The target is a PqqD family protein.

Target sequence: MTKLSRSSKIVVSKDVVSCDLGGETAMLDMKEGIYYGLNEMGTIIWEYIQEPITLQEIVDKILVEYEVDEETCFRDLVELVEEMSKNGLVKIS

Starting binder sequence: QKSIDELYKMLEEARKNGDKVKIYKTLGMIAAVKIARGEMDEEEFEEIIDELIAAYENGTPKEKKAAKEALEMIEIVMEYKELEELEEEEEENN

This is the structural model for those sequences.
Amino acid sequence: MTKLSRSSKIVVSKDVVSCDLGGETAMLDMKEGIYYGLNEMGTIIWEYIQEPITLQEIVDKILVEYEVDEETCFRDLVELVEEMSKNGLVKIS
Amino acid sequence: QKSIDELYKMLEEARKNGDKVKIYKTLGMIAAVKIARGEMDEEEFEEIIDELIAAYENGTPKEKKAAKEALEMIEIVMEYKELEELEEEEEENN
Repeated sequence: MTKLSRSSKIVVSKDVVSCDLGGETAMLDMKEGIYYGLNEMGTIIWEYIQEPITLQEIVDKILVEYEVDEETCFRDLVELVEEMSKNGLVKIS
Repeated sequence: QKSIDELYKMLEEARKNGDKVKIYKTLGMIAAVKIARGEMDEEEFEEIIDELIAAYENGTPKEKKAAKEALEMIEIVMEYKELEELEEEEEENN
């Protein structure tokens, strides 16, 4: 089990394609044939991870646009990234 | 995780509303999902491709862009599945 830290790097999996369907992101895991949808916040984060980026860098980008507690932001981000990783949508290093 | 029935429902709604950009993007995703699952019917595939090509040739700028992106996504999935078969063959030979 990989434990996520602020220095962990996240990038989208090469096994995934996506498109914008009416302001939400539709994603396909090409290997498993599984279709997913992302809400508005998930879509924003998805765009950040198209190239390798650390969790702290993502948090920093979110704090520029949103007035949220930094620790709450990180905790919520970790939860989302863990879910995406469990489903094979992202790579973590 | 969402079911492909939701994509067909989205397509039906887009056709009812005349939202051609959404029609083309949804058609692309339907084909992509079914190709990835090995479930794409040849006749349905030809109908989807014909509609997307017609849109690419005759649509408004936004419709052409949506159709082009849908066709490119379909191509990506097809190439992915072909490469996946080659990688499986290499693993078997090792």

All structures and binding outcomes here are predictions from modelled interfaces, not measurements.

## Step 1: A36H/Y80F

The predicted interaction of the A36H/Y80F variant loses a great deal of strength against the incumbent, here the starting design. Before the swaps, binder Ala36 rests against target Leu28 and Met30, while binder Tyr80 hydrogen-bonds to target Asp15 and lies along Met30 and Lys31. The variant cannot be placed reliably, so its contacts are unknown. Histidine may crowd the alanine's site, and phenylalanine lacks the bonding hydroxyl, but this step cannot separate the two.

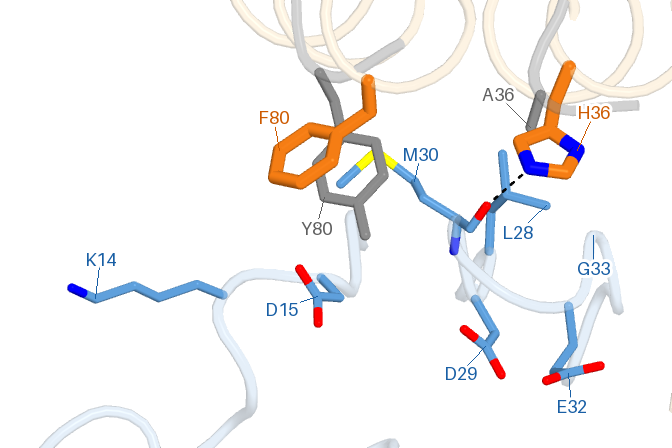
A36H/Y80F near target Asp15, Leu28 and Met30, with old side chains gray, new ones orange and target residues blue. In every panel, a dashed line is a polar contact in that particular model; the discussion ignores those that don't recur across predictions.

## Step 2: Q1D/M73K

With Q1D/M73K in place, the binder is predicted to hold the target about as before, and the incumbent stays. Binder Gln1 touches target Ile34 and Tyr36, whereas aspartate reaches only Ile34. At binder position 73, lysine trades methionine's contact with target Val17 for one with Cys19 and a hydrogen bond to the Ser18 backbone. Gains and losses may cancel.

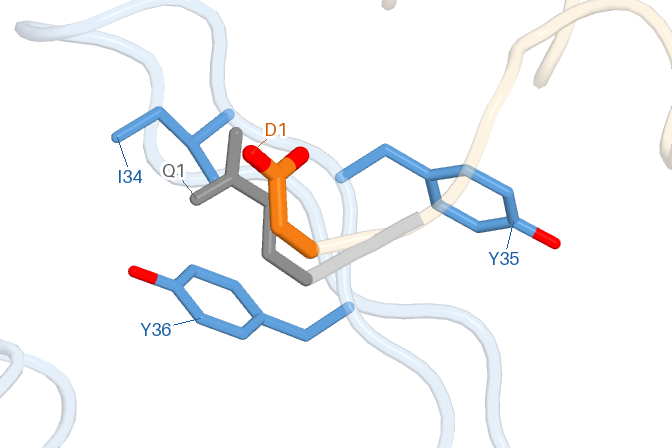
Q1D beside target Ile34, Tyr35 and Tyr36.

## Step 3: V33F/A36L

For V33F/A36L, predicted affinity falls relative to the incumbent, and both swaps are dropped. The larger side chains keep their predecessors' contacts, with binder Phe33 adding target Tyr35 and binder Leu36 adding target Gly33. However, binder Tyr80 loses target Asp15, and binder Arg37 no longer lies against Gly33. Extra bulk on helix 2 plausibly disturbs the fit nearby.

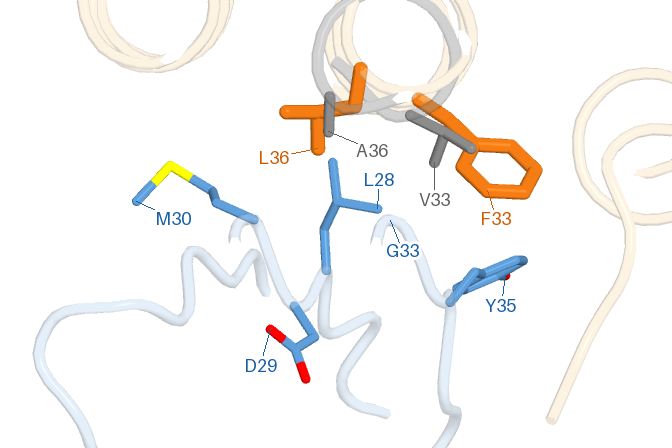
V33F/A36L with target Leu28, Met30, Gly33 and Tyr35.

## Step 4: L7M/R37E

The modelled affinity of L7M/R37E comes out behind the incumbent's, so neither swap is kept. Binder Met7 meets target Tyr35 as leucine does. Binder Glu37 still touches target Gly33 but lacks arginine's hydrogen bond to its backbone. A carboxylate cannot donate to a backbone carbonyl, which offers a likely explanation, although the methionine may contribute.

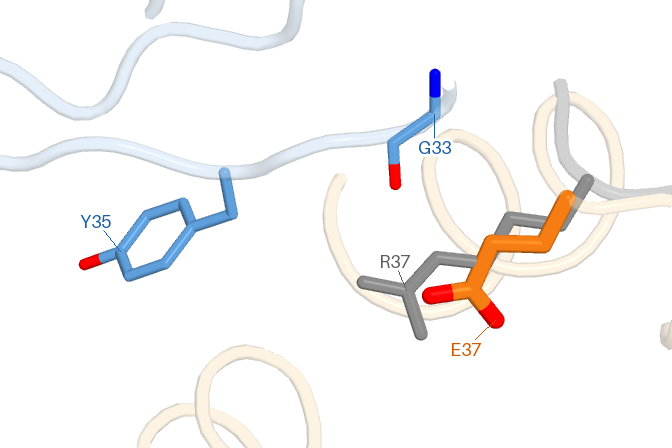
R37E next to target Gly33 and Tyr35.

## Step 5: K2I/E84R

The computed interaction of K2I/E84R is much weaker than the incumbent's, and the pair is discarded. Binder Ile2 keeps lysine's backbone hydrogen bond to target Tyr35 but loses Gly37. Binder Glu84 only grazes target Lys31, while arginine presses against it, bringing two positive charges together. That repulsion may contribute, and binder Lys81 also loses its bond to the target Met30 backbone.

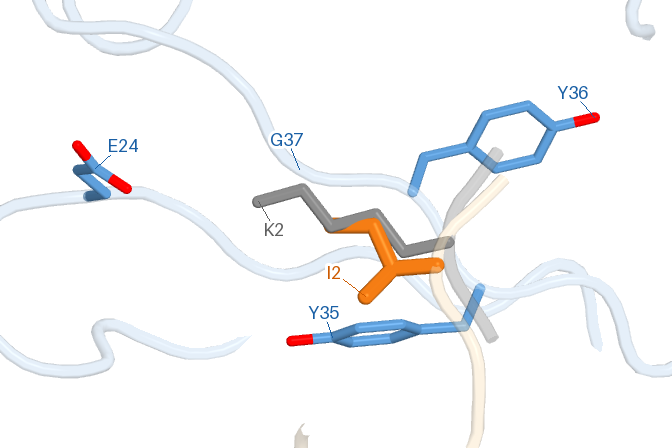
K2I alongside target Tyr35, Tyr36 and Gly37.

## Step 6: M10K/T26I

With M10K/T26I, the binder is predicted to bind more tightly, and this variant becomes the incumbent. Binder position 10 gives up methionine's contact with target Leu21, and the new lysine forms a salt bridge with target Glu24. Binder Ile26 settles against Leu21, which threonine scarcely reaches. The swaps look complementary, one pairing with a charge while the other takes over the hydrophobic contact, though neither is tested alone.

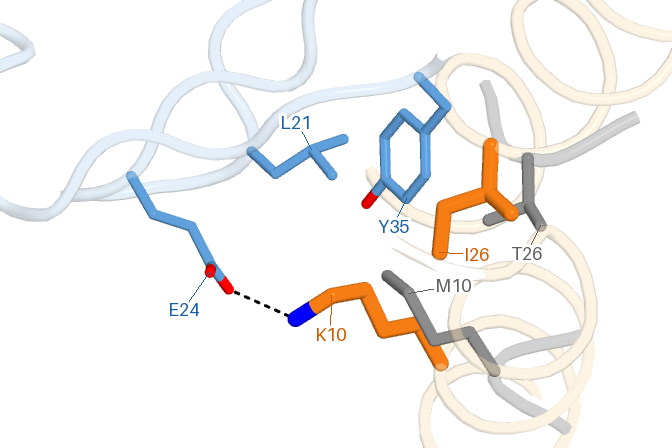
M10K/T26I with target Leu21, Glu24 and Tyr35.

## Step 7: Q1L

For Q1L, expected affinity drops below the incumbent's, so glutamine stays. Binder Gln1 rests on target Tyr36, but leucine merely brushes Ile34, Tyr35 and Tyr36. A hydrophobic side chain apparently offers little at this loop position when it does not settle against the target.

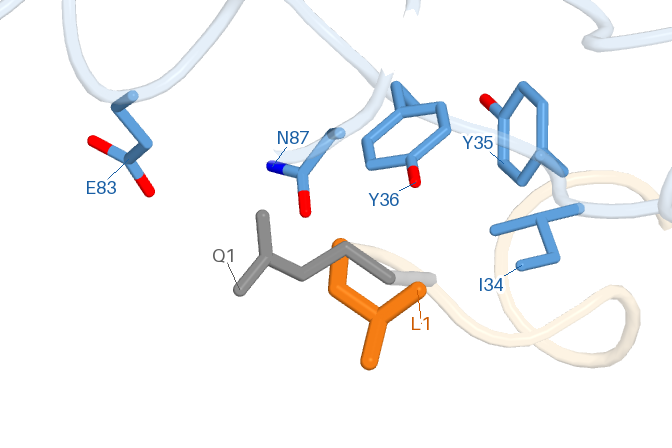
Q1L near target Ile34, Tyr35 and Tyr36.

## Step 8: K2E

The predicted affinity of K2E comes out roughly even with the incumbent's, and lysine is retained. Binder Glu2 loses target Gly37 but preserves both the contact and the backbone-to-backbone hydrogen bond with Tyr35. Tolerance of a charge reversal suggests that the main chain matters more than the charge here.

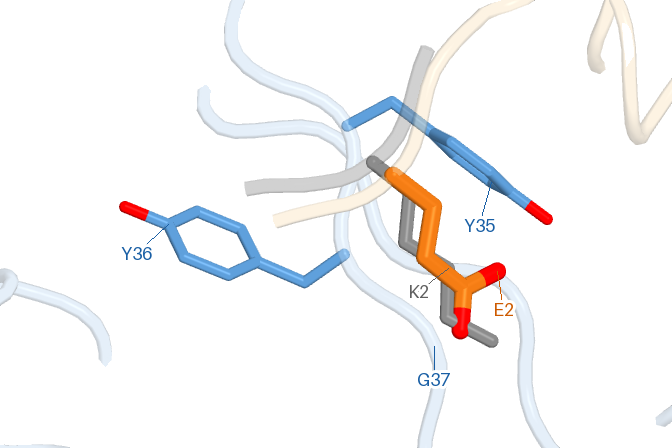
K2E beside target Tyr35, Tyr36 and Gly37.

## Step 9: Q1S/Y80F

The modelled interaction of Q1S/Y80F gains strength over the incumbent, and both swaps are carried forward. Binder Ser1 touches target Tyr36, as glutamine does. Binder Phe80 loses tyrosine's hydrogen bond to target Asp15 yet stays against Asp15, Met30 and Lys31. The contacts do not explain the gain, but the hydroxyl appears dispensable, making A36H the likelier problem in step 1.

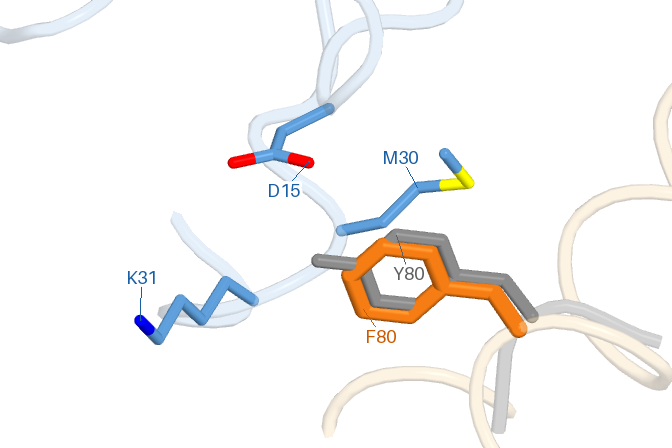
Y80F against target Asp15, Met30 and Lys31.

## Step 10: L7Q/K10R

With L7Q/K10R, the binder is expected to bind far more loosely, and the incumbent stands. Binder Gln7 keeps leucine's contact with target Tyr35 and adds a hydrogen bond, while binder Arg10 preserves the salt bridge to target Glu24. Binder Ile26, however, loses target Leu21. The new bond may be a poor exchange for hydrophobic contact, or arginine may unsettle its neighbours.

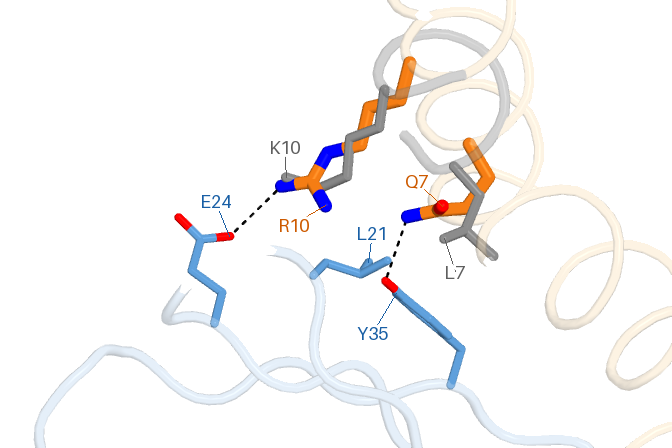
L7Q/K10R with target Leu21, Glu24 and Tyr35.

## Step 11: E6D

For E6D, predicted affinity rises, making this variant the incumbent. Binder Glu6 has no persistent contact with the target, whereas aspartate both touches and hydrogen-bonds to target Tyr35. The charge is unchanged, so the shorter side chain probably holds its carboxylate in a better place to meet the tyrosine. Binder Leu7 remains available for hydrophobic contact with the ring.

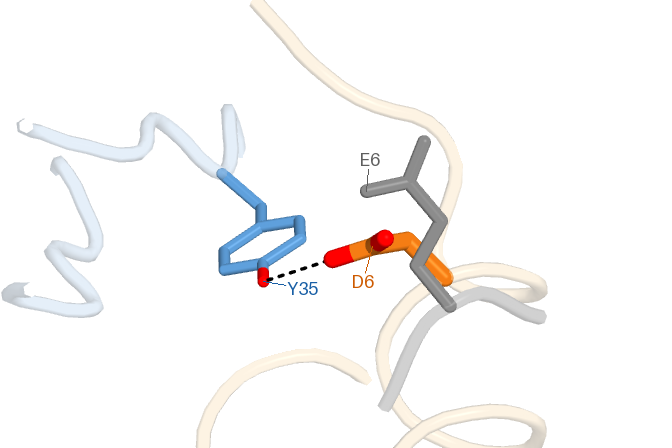
E6D next to target Tyr35.

## Step 12: K22L/A36W

The computed affinity of K22L/A36W comes out far behind the incumbent's, and both swaps are rejected. Binder Leu22 still touches target Leu21 but cannot make lysine's hydrogen bond to its backbone. Binder Trp36 keeps alanine's contacts, adds target Glu32 and Gly33, and bonds to the Met30 backbone, while binder Arg37 slips off Gly33. Enlarging position 36 again accompanies a loss, although the missing lysine could also be responsible.

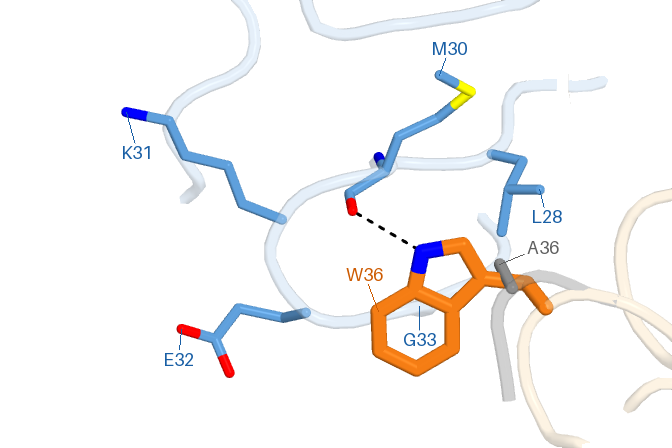
A36W among target Leu28, Met30, Glu32 and Gly33.

## Step 13: S1T/D6L

The predicted interaction of S1T/D6L weakens sharply against the incumbent, so neither swap survives. Binder Thr1 adds target Ile34 to serine's contact with Tyr36. Binder Leu6 hardly reaches target Tyr35 and forfeits aspartate's hydrogen bond, and binder Lys22 and Lys81 lose their bonds to the target backbone. Given step 11, removing the aspartate is the likelier cause.

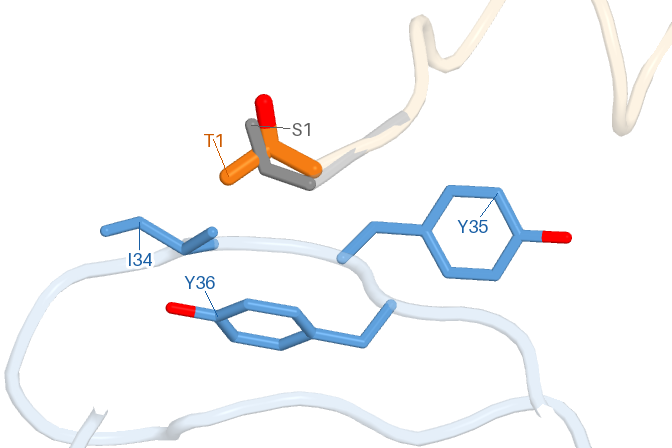
S1T beside target Ile34, Tyr35 and Tyr36.

## Step 14: K25R

With K25R, the binder is modelled to bind much as before, and the incumbent is unchanged. Binder Arg25 keeps lysine's hydrogen bond to the target Asp20 backbone but gives up contact with Leu21. Either positively charged donor seems to serve.

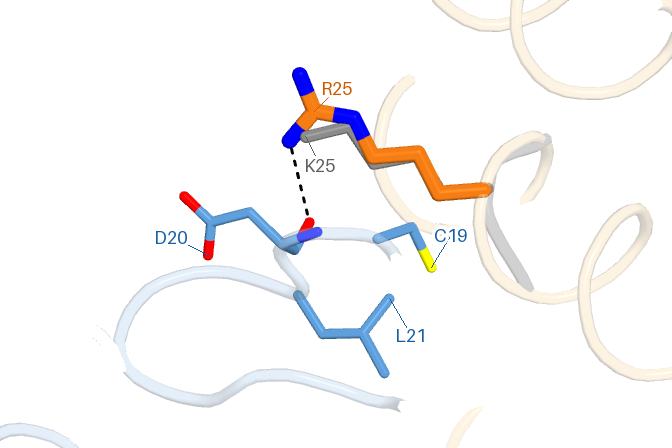
K25R near target Cys19, Asp20 and Leu21.

## Step 15: L7M/K10F

For L7M/K10F, predicted affinity falls steeply, and the pair is set aside. Binder Met7 maintains leucine's contact with target Tyr35. Binder Phe10 only skims that ring and cannot replace lysine's salt bridge to target Glu24. Binder Asp6 also loses Tyr35, and binder Lys22 its bond to target Leu21. These polar losses could explain the drop, though methionine's share is unknown.

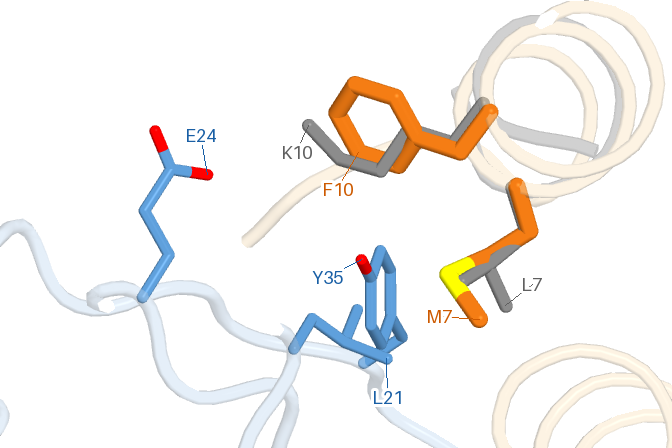
L7M/K10F with target Leu21, Glu24 and Tyr35.

## Step 16: S1Q/A55G

The expected affinity of S1Q/A55G comes out behind the incumbent's, so serine and alanine remain. Binder Gln1 touches target Ile34 as well as serine's partner Tyr36, and binder position 55 makes no lasting target contact with either residue. Glycine may loosen helix 3, or serine may simply suit the terminus better. Binder Lys22 also loses its bond to target Leu21.

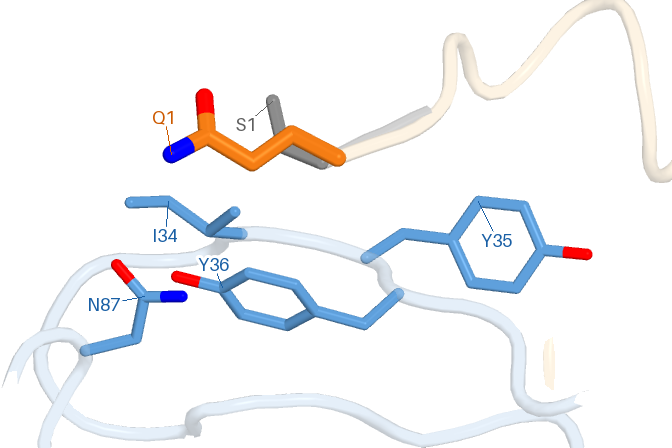
S1Q near target Ile34, Tyr35 and Tyr36.

## Step 17: K22P/A32Y

The modelled interaction of K22P/A32Y loses much of the incumbent's strength, and the swaps are discarded. In the incumbent, binder Lys22 touches target Leu21 and bonds to its backbone, while binder Ala32 grazes target Leu28. No dependable arrangement emerges for the variant. Proline removes the donor and may distort helix 2, and tyrosine may be too large for the alanine's space.

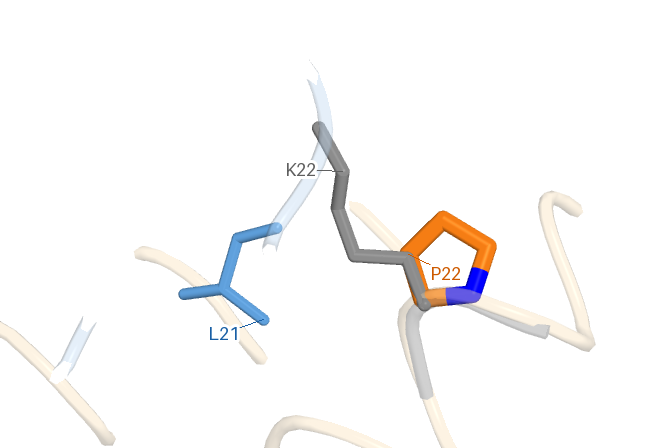
K22P near target Leu21, with the variant overlaid on the earlier design's pose.

## Step 18: L7K

With L7K, the binder is predicted to bind far more loosely, and leucine stays. Binder Lys7 keeps contact with target Tyr35 and adds a hydrogen bond, but binder Asp6 loses its own bond to that residue. Binder Ser1 and Lys2 also lose target Tyr36 and Gly37, respectively. Together with step 10, this suggests that leucine's hydrophobic fit is worth more here than a polar bond.

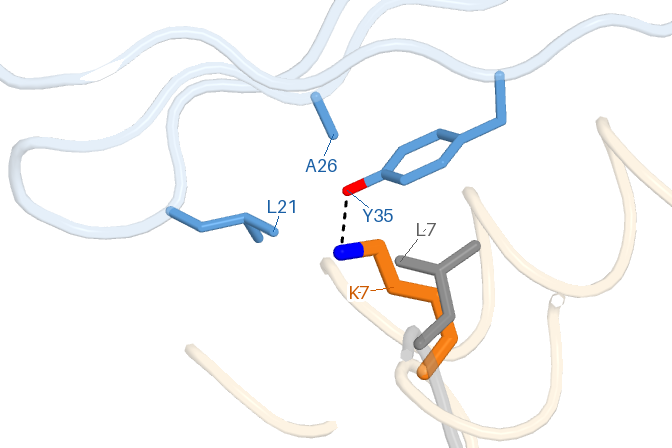
L7K with target Leu21, Ala26 and Tyr35.

## Step 19: I26R/R37Y

For I26R/R37Y, computed affinity falls far below the incumbent's, and neither swap is kept. Binder Arg26 abandons isoleucine's contact with target Leu21, and binder Lys22 loses Leu21 too. Binder Tyr37 only brushes target Glu32 and Gly33, without arginine's hydrogen bond to the Gly33 backbone. Both ends of this stretch of helix 2 lose contacts, so either swap could account for the result.

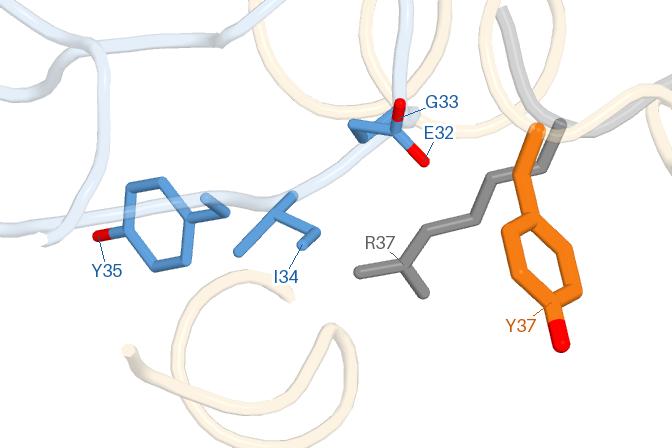
R37Y near target Glu32, Gly33, Ile34 and Tyr35.

## The final design

The best design is the incumbent from step 11, carrying Q1S/E6D/M10K/T26I/Y80F. Its interface is modelled with confidence, and it is predicted to bind far more strongly than the starting design.

Final binder sequence: SKSIDDLYKKLEEARKNGDKVKIYKILGMIAAVKIARGEMDEEEFEEIIDELIAAYENGTPKEKKAAKEALEMIEIVMEFKELEELEEEEEENN

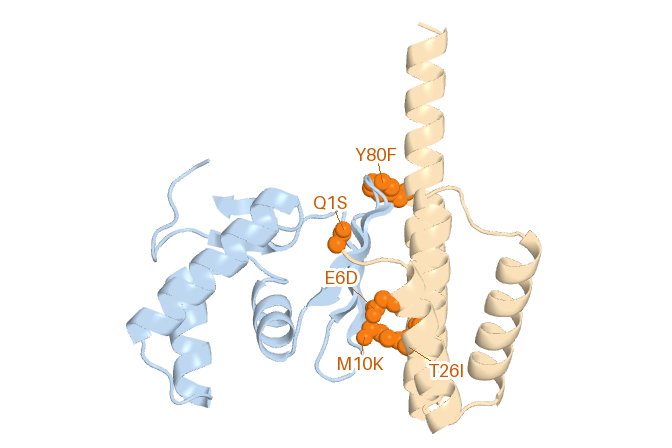
The whole final complex, with the target pale blue, the binder pale orange and side chains that differ from the start as orange spheres.

## What the target wants

Around target Tyr35, the predictions favor a short carboxylate at binder position 6, leucine at 7 and a backbone hydrogen bond from position 2, where either charge is tolerated. Near target Leu21 and Glu24, they favor hydrophobic Ile26 together with the salt-bridging Lys10.

Along the target's strands, the favored design sets binder Met29 against target Ala26, Val33 and small Ala36 against Leu28, and Met73 against Val17. Target Met30 is covered by binder Ala36, Ile76, Val77 and Phe80, whose ring seems to need no hydroxyl. Binder Lys22, Lys25 (or arginine), Arg37 and Lys81 bond to the target backbone at Leu21, Asp20, Gly33 and Met30, respectively.

The clearest things to avoid are lysine at binder position 7 and leucine at 1. Paired swaps also caution against bulk at 32, 33 and 36, replacing Lys22 or Arg37, and placing a positive charge beside target Lys31. Overall, the predictions favor snug hydrophobic contacts bordered by well-placed polar groups over larger side chains that merely touch more of the target.